Target, a GTP cyclohydrolase from Rhodocyclales: MRITENMLLFWRSHEIYCNWYPSGFVVDGQHFNCGEQWIMHAKASLFGDREIAAKILAEPHARRQKLLGRQVRGFDAAHWNACCEKLAFVGLLEKFRQNPALKAELLASGERLLAEASPDDRIWGIGLEEADPRALDSTQWQGENRLGKILMQVRTNLRASS

Starting design, a 71-residue minibinder: MTPEEQAKELLDAFAELLIAVELYLAILASPSEPESERGREFKEFILEYARKRAEEAIERIEEILRRRRRQ

A model of the two together, with the target as the first chain:
Amino acid sequence: MRITENMLLFWRSHEIYCNWYPSGFVVDGQHFNCGEQWIMHAKASLFGDREIAAKILAEPHARRQKLLGRQVRGFDAAHWNACCEKLAFVGLLEKFRQNPALKAELLASGERLLAEASPDDRIWGIGLEEADPRALDSTQWQGENRLGKILMQVRTNLRASS
Amino acid sequence: MTPEEQAKELLDAFAELLIAVELYLAILASPSEPESERGREFKEFILEYARKRAEEAIERIEEILRRRRRQ
């Protein structure tokens, strides 16, 4: 994790912002053990793949949950792209809302720009590693930073309700 | 509370409302429909979730505005 006055860069699974970070929360009466489990379950549910949705809920390991998400039948990339950020927001809101220590840490990030410094992910991350000088200048990012945007939306939402 | 802090509180509540509306519209206007009953129930759950978030945001905005008129 790299923290400046105006920015927080994250990428490791032991950091609270990562979707693989162990974090129990409930949505619609169903328990999830991390953000990845929710997102992959939402994907399977959106496309009506009941078998894969059930396998994801039964799978405790985030890497395997992600691999199961790749097996979702009836997947439509355009449909998923239109919904995925908003569906991720639901789970990430509940992750931080239902875990007070995580909520407190997210709110303590203040007004910093939150960014996933993943060199290989240009959609959910910035497409740059944490040590890259360009990572500190959002105009030079190589990715959309969808995860950072969602986390900042969650931070705003939780601050409004506090 | 300073005028700046009051304005921030209101802006945050409006941002909460906008996020809820965007969620609702994204799910409602999806180009594909789930073929299974469970998939339709999932979509309906998310739409109701978004509606409740929007209602909560509106109530918060109204409460903030009422407080400002009394001060």

The site is mostly helical. On the target it takes in the stretch from W38 to R50, the run from H79 to E94 and the segment from Q153 to S161, along with V27, D28 and E111. The binder meets it with two helices and the loop between them. All structures and changes in binding here are predictions, and none has been measured.

## Mutant 1: Y49R

For Y49R, predicted binding is far lower than for the starting design, which is the current lead. Y49, on the binder's second helix, rests against target V90 and E94 and hydrogen bonds to E94. Arginine might look like a good partner for that glutamate, but the mutant cannot be placed reliably on the target. The aromatic ring probably offers a fit that a flexible, charged chain cannot match.

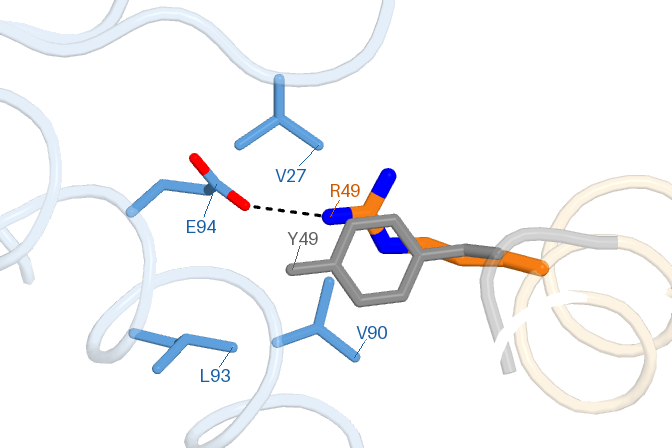
Y49R near target V27, V90, L93 and E94, with the old side chain gray, the new one orange and target residues blue. Throughout, dashed lines are the polar contacts of just the one model drawn; the description keeps to bonds found in a majority of the models.

## Mutant 2: F45Y and I46A

The F45Y and I46A variant is predicted to perform far worse than the current lead. In the second helix, F45 lies against target V27 and D28, while I46 touches target W38 and L87. With both replaced, no dependable binding mode emerges. Alanine removes much of a hydrophobic contact and tyrosine adds a hydroxyl that needs room, so either could be responsible.

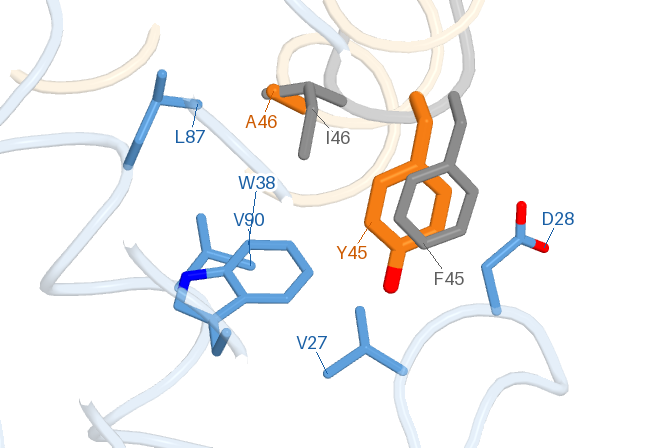
F45Y and I46A with target V27, D28, W38, L87 and V90.

## Mutant 3: D12R and R53S

When it comes to D12R with R53S, modelled binding gets worse. D12, on the first helix, forms a salt bridge with target R159 and touches T156 and A160. Arginine still reaches R159 and A160 but cannot make that bridge. On the second helix, serine gives up R53's contact with target L93 and its hydrogen bond to N157. Binder K8 also loses its salt bridge to target E111, so several losses could contribute.

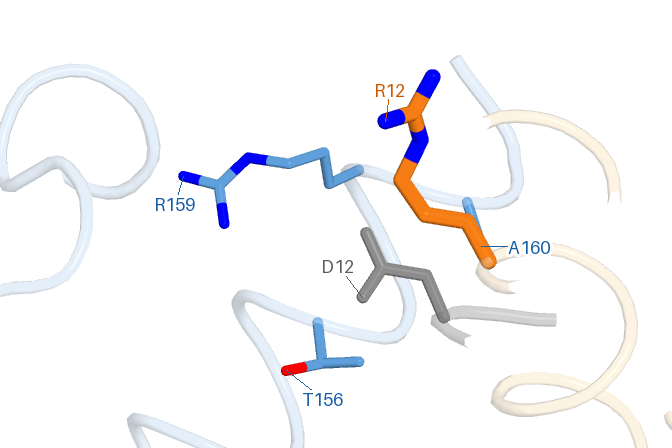
D12R with target T156, R159 and A160.

## Mutant 4: E22K

With E22K, predicted affinity shows a steep decline from the current lead. E22, on the first helix, pairs with target K86. Lysine puts a positive charge opposite another, and the complex becomes too uncertain to read contacts from. Trading attraction for repulsion is the likely cause.

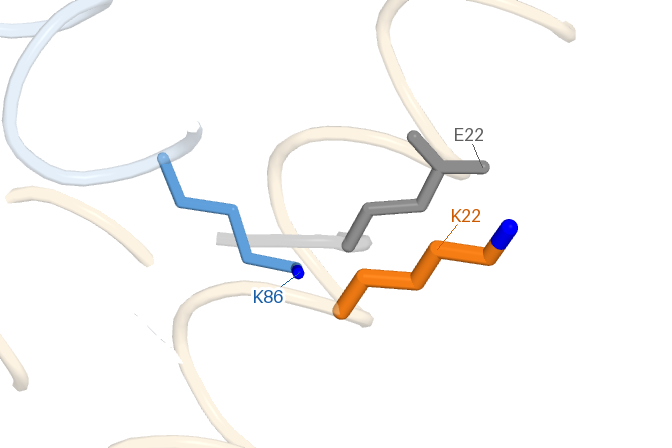
E22K with target K86.

## Mutant 5: D12E

D12E weakens predicted affinity for the target. Glutamate keeps the salt bridge to target R159 and the contact with T156, but no longer touches A160. Elsewhere, binder R60 loses target S161, while binder R38 gains a hydrogen bond to target H41. Charge alone seems insufficient at position 12, where the shorter aspartate may fit more snugly.

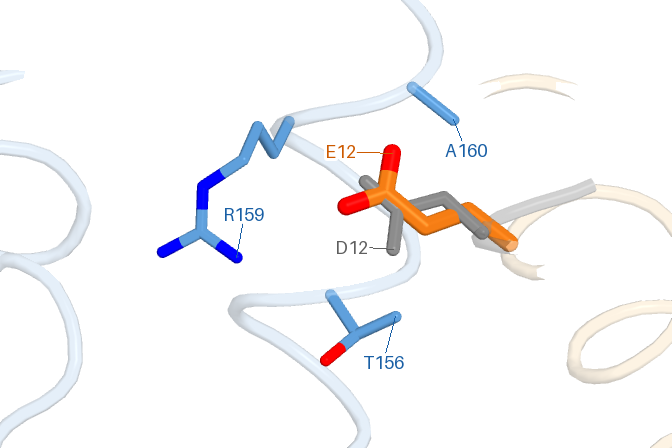
D12E with target T156, R159 and A160.

## Mutant 6: L23G

For L23G, computed binding is much lower. L23 sits on the first helix against target K86 and V90, and the glycine version has no well-defined placement. Glycine both removes the hydrophobic side chain and tends to destabilize helices, so packing and fold may suffer together.

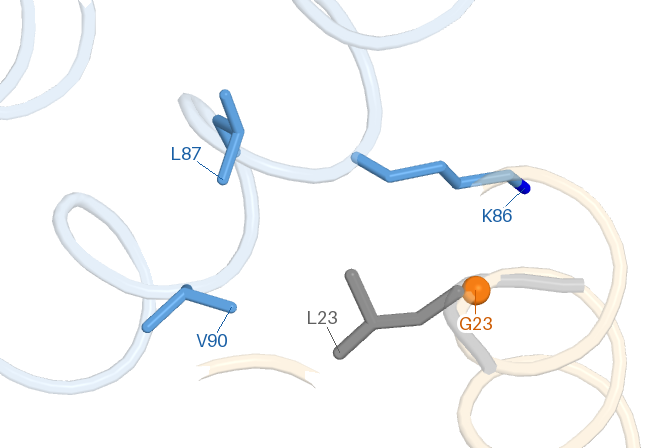
L23G with target K86, L87 and V90.

## Mutant 7: F42R

Against the target, F42R is expected to perform far worse than the current lead. F42 projects from the second helix into a largely nonpolar patch formed by target W38, A42, S45, L46 and L87. The arginine mutant yields no trustworthy complex, plausibly because that patch suits a ring and offers nothing to offset a buried charge.

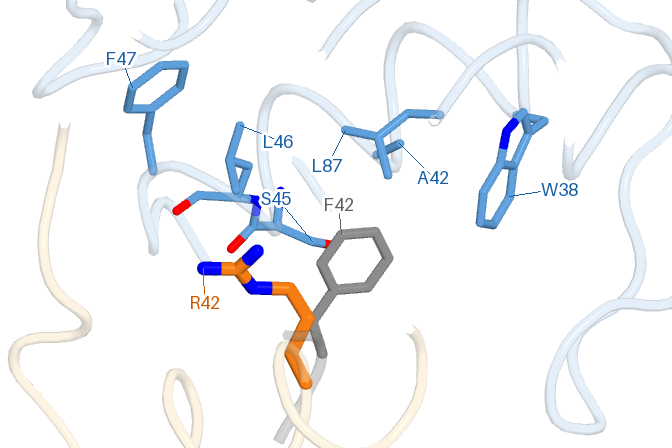
F42R laid onto the earlier design's pose, with target W38, A42, S45, L46, F47 and L87.

## Mutant 8: F42I

With F42I, predicted binding gets much worse. Isoleucine keeps the position hydrophobic, yet its placement on the target is also unresolved. Taken with the arginine result, this suggests that the patch around target W38 and L46 needs the size and flat shape of phenylalanine as well as its nonpolar character.

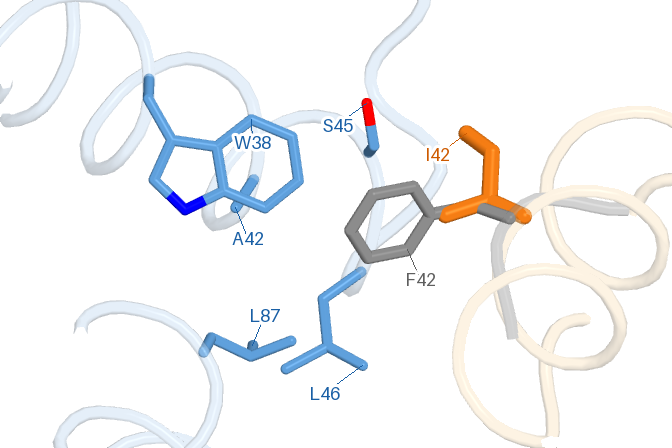
F42I laid onto the earlier design's pose, with target W38, A42, S45, L46 and L87.

## Mutant 9: E37T

E37T brings a predicted improvement over the current lead. Position 37 is at the start of the second helix, and neither glutamate nor threonine makes a persistent contact with the target in this comparison. The contacts therefore do not explain the gain. E37T is carried forward in the new lead.

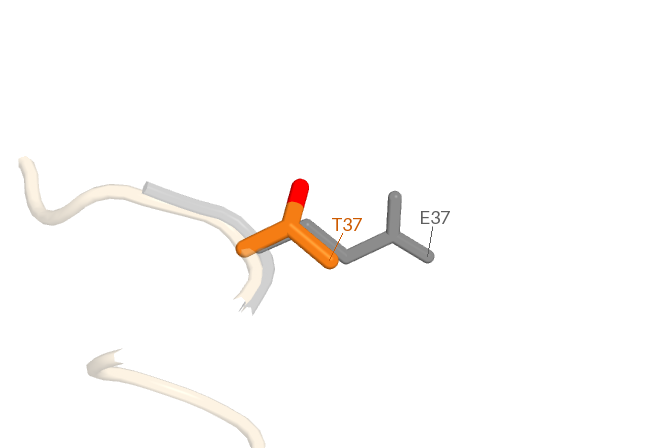
E37T, with no target residue close enough to be drawn.

## Mutant 10: S36D

S36D leaves predicted affinity about as it is. S36, in the binder's loop, only grazes target G48. Aspartate makes fuller contact there, but binder R38 now sits near the like charge of target R50. These effects may cancel, or both may be minor. The lead keeps serine.

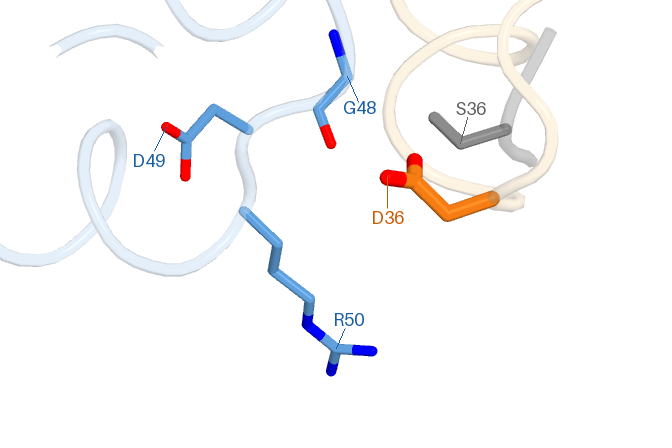
S36D with target G48, D49 and R50.

## Mutant 11: E22D

For E22D, modelled binding is steady. Aspartate preserves the salt bridge to target K86 and also nestles against that residue. Set beside E22K, this suggests that the negative charge matters more than side-chain length here. E22 stays in the lead.

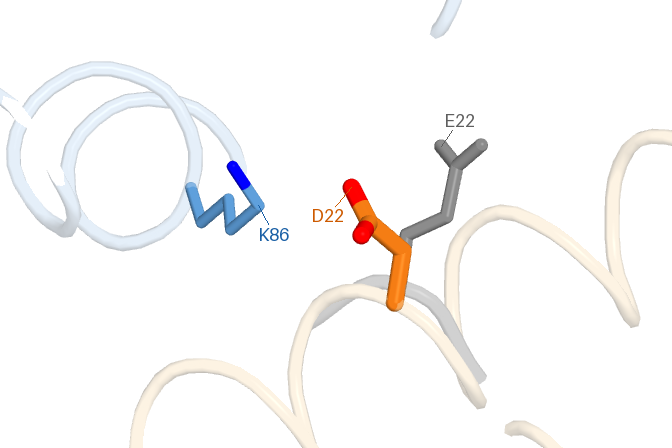
E22D with target K86.

## Mutant 12: L23F and Y49I

The L23F and Y49I variant is predicted to perform far worse than the current lead. F23 keeps target K86 but trades V90 for C83 and L87. I49 retains V90 while losing tyrosine's contact and hydrogen bond with E94.

The whole binder shifts. Its A26 backbone and P31 find new contacts with target H79 and F47 respectively, but the K8 bridge to target E111 and the D12 contact with target T156 disappear. The bulkier ring, the lost tyrosine or both could drive the move.

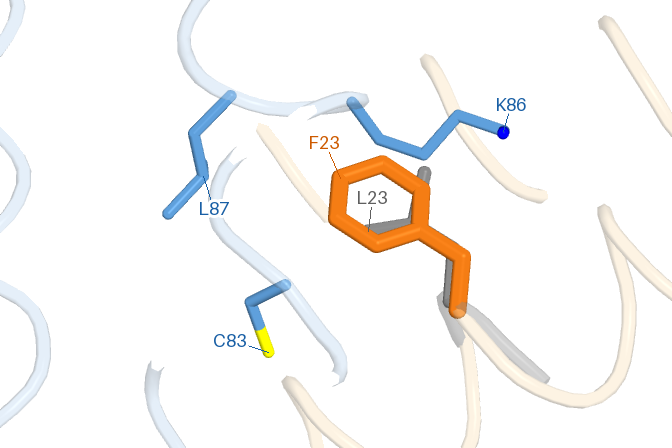
L23F with target C83, K86 and L87, the old binder laid onto the new pose.

## Mutant 13: S36N

When it comes to S36N, predicted binding gets better. Where serine only brushed target G48, asparagine rests against it and hydrogen bonds to its backbone. Aspartate made similar contact without that bond or any gain, so the amide, which can donate a hydrogen bond, is the likely advantage. S36N joins E37T in the lead.

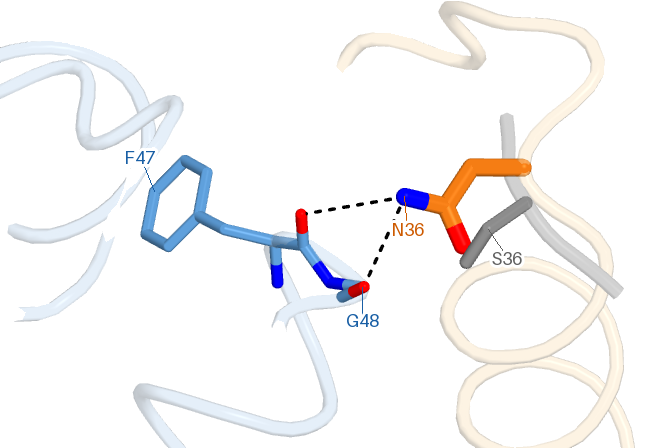
S36N with target F47 and G48.

## Mutant 14: N36Q and I46V

For N36Q with I46V, expected affinity declines from the current lead. The longer glutamine loses the hold on target G48, and the smaller valine keeps target L87 but no longer reaches W38. Binder R38 also lets go of target S45 and R50, and a new salt bridge from binder E41 to R50 evidently does not compensate. Both replacements are conservative and both lose a contact, so neither can be singled out.

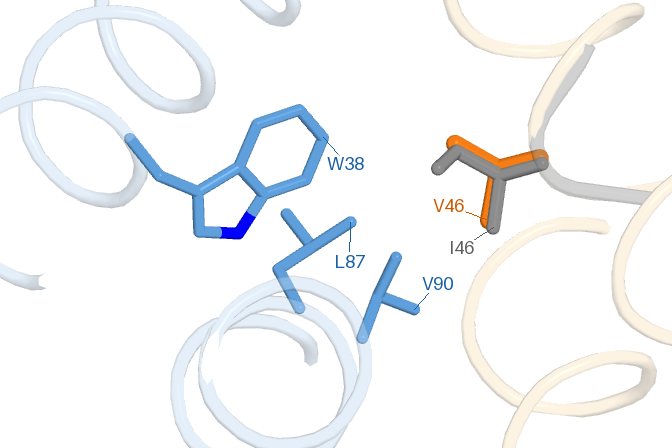
I46V with target W38, L87 and V90.

## Mutant 15: L23V and F45M

L23V with F45M improves predicted affinity. V23 keeps target K86 and gives up V90, while M45 takes over phenylalanine's contacts with target V27 and D28. Elsewhere, binder E16 gains target A160, N36 hydrogen bonds to the backbone of target L46, and binder R38 lies near the like charge of target R50.

A smaller branched residue and a flexible methionine may let the helices settle more comfortably, but their contributions cannot be separated. Both are carried forward in the lead.

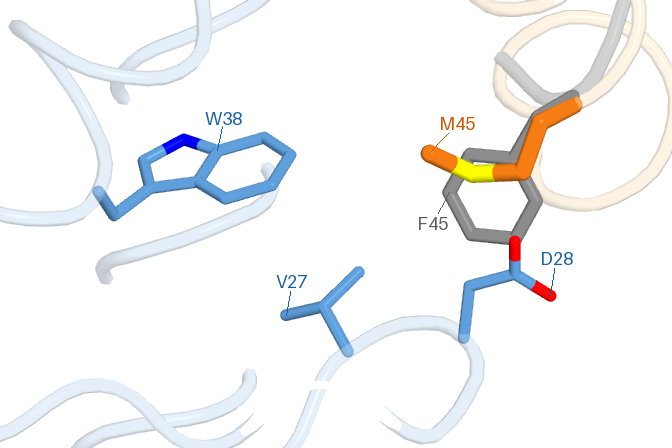
F45M with target V27, D28 and W38.

## Mutant 16: R38E and E55R

For R38E with E55R, computed binding holds steady. Binder R38, on the second helix, hydrogen bonds to target S45 and touches G48 and R50. Glutamate turns the like-charge pairing with R50 into a salt bridge but drops S45 and G48. A hydrogen bond that binder T37 makes to R50 in the current lead also goes. Position 55 has no lasting target contact with either residue. The gains and losses may balance, and the lead is unchanged.

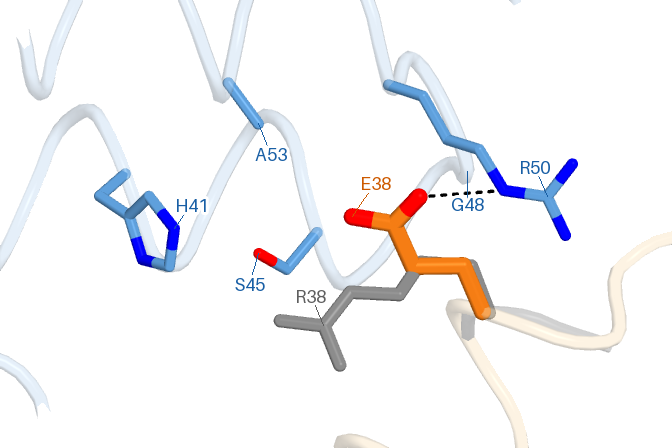
R38E with target H41, S45, G48, R50 and A53.

## Mutant 17: D12S and S30D

The D12S and S30D variant is modelled to perform far worse than the current lead. S12 keeps only target A160, losing T156 and the R159 salt bridge. In the loop, D30 touches target C83 but gives up serine's hydrogen bond and contact with H79. The binder's K8 bridge to target E111 and E16 contact with A160 go too, despite a few new contacts at target K86 and H41. The result fits a preference for D12, though S30D may share the blame.

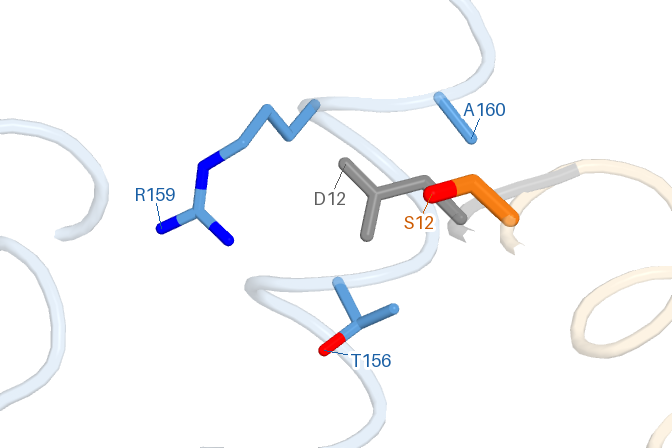
D12S with target T156, R159 and A160.

## Mutant 18: S30E

With S30E, predicted binding stays about where it was. Glutamate loses the hydrogen bond to target H79 but lies along H79, A82 and C83, and binder K43 picks up a hydrogen bond to H79. Meanwhile, binder P31 loses H79 and T37 loses its bond to target R50. This edge of the interface seems able to exchange contacts at little cost. The lead keeps S30.

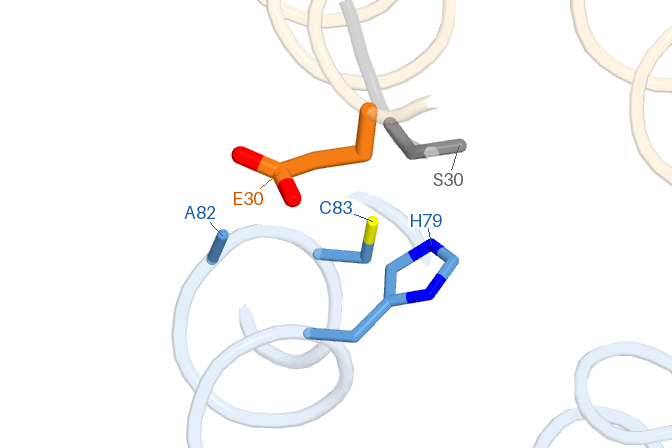
S30E with target H79, A82 and C83.

## Mutant 19: A13E and I27L

For A13E with I27L, predicted affinity falls sharply from the current lead. On the first helix, A13 just skims target A160, and I27 sits against target C83 and L87. The double mutant has no reliable placement. Glutamate may crowd a tight spot, or leucine's different branching may spoil the fit, but neither is tested alone.

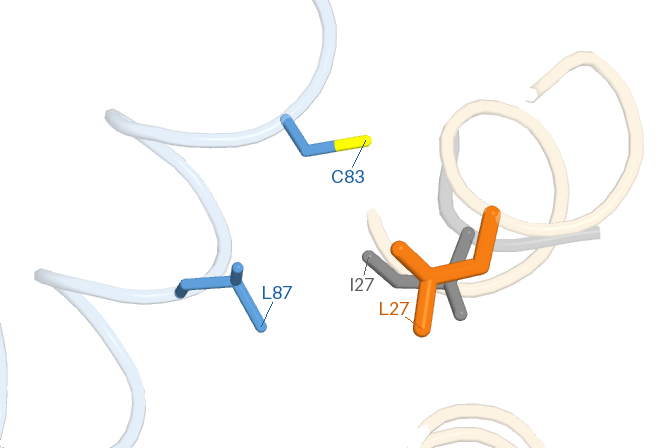
I27L with target C83 and L87.

## What the target wants

The best design carries L23V, S36N, E37T and F45M. It is predicted to bind far better than the start, with a confidently modelled interface.

Final sequence: MTPEEQAKELLDAFAELLIAVEVYLAILASPSEPENTRGREFKEMILEYARKRAEEAIERIEEILRRRRRQ

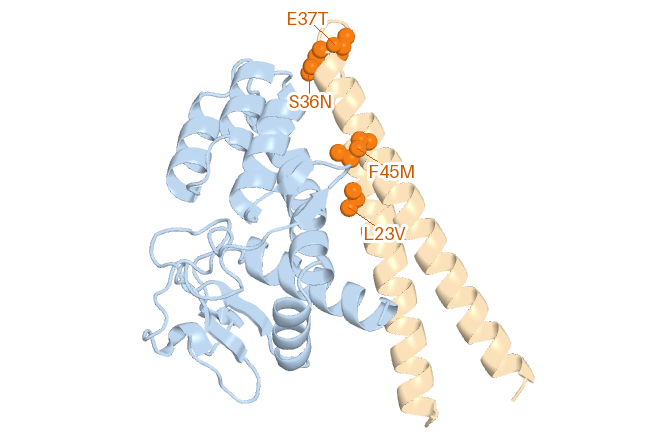
The final complex, with the target pale blue, the binder pale orange and the side chains that differ from the start as orange spheres.

The predictions favor a closely fitted hydrophobic center. Binder F42 needs its ring against target W38, A42, S45, L46 and L87, and Y49 appears to suit target V90 and E94 by combining a ring with a hydrogen bond. Isoleucines at binder positions 27 and 46 are worth keeping against target L87, although they were only changed in pairs with other positions. Position 23 favors a modest aliphatic side chain, and V23 with M45 is the best combination seen.

Around that center, the predictions favor either acid at binder position 22 for target K86, and specifically aspartate at 12 for target R159. In and beside the loop, they favor asparagine at 36, within reach of the target backbone, and threonine at 37. The final design also retains binder K8 against target E111, R53 against N157 and R60 against A160, though none is tested alone. Positions 30 and 38 look more tolerant.

The replacements to avoid, on these predictions, are arginine or isoleucine at binder position 42, arginine at 49, lysine at 22, glycine at 23 and even the mild change to glutamate at 12.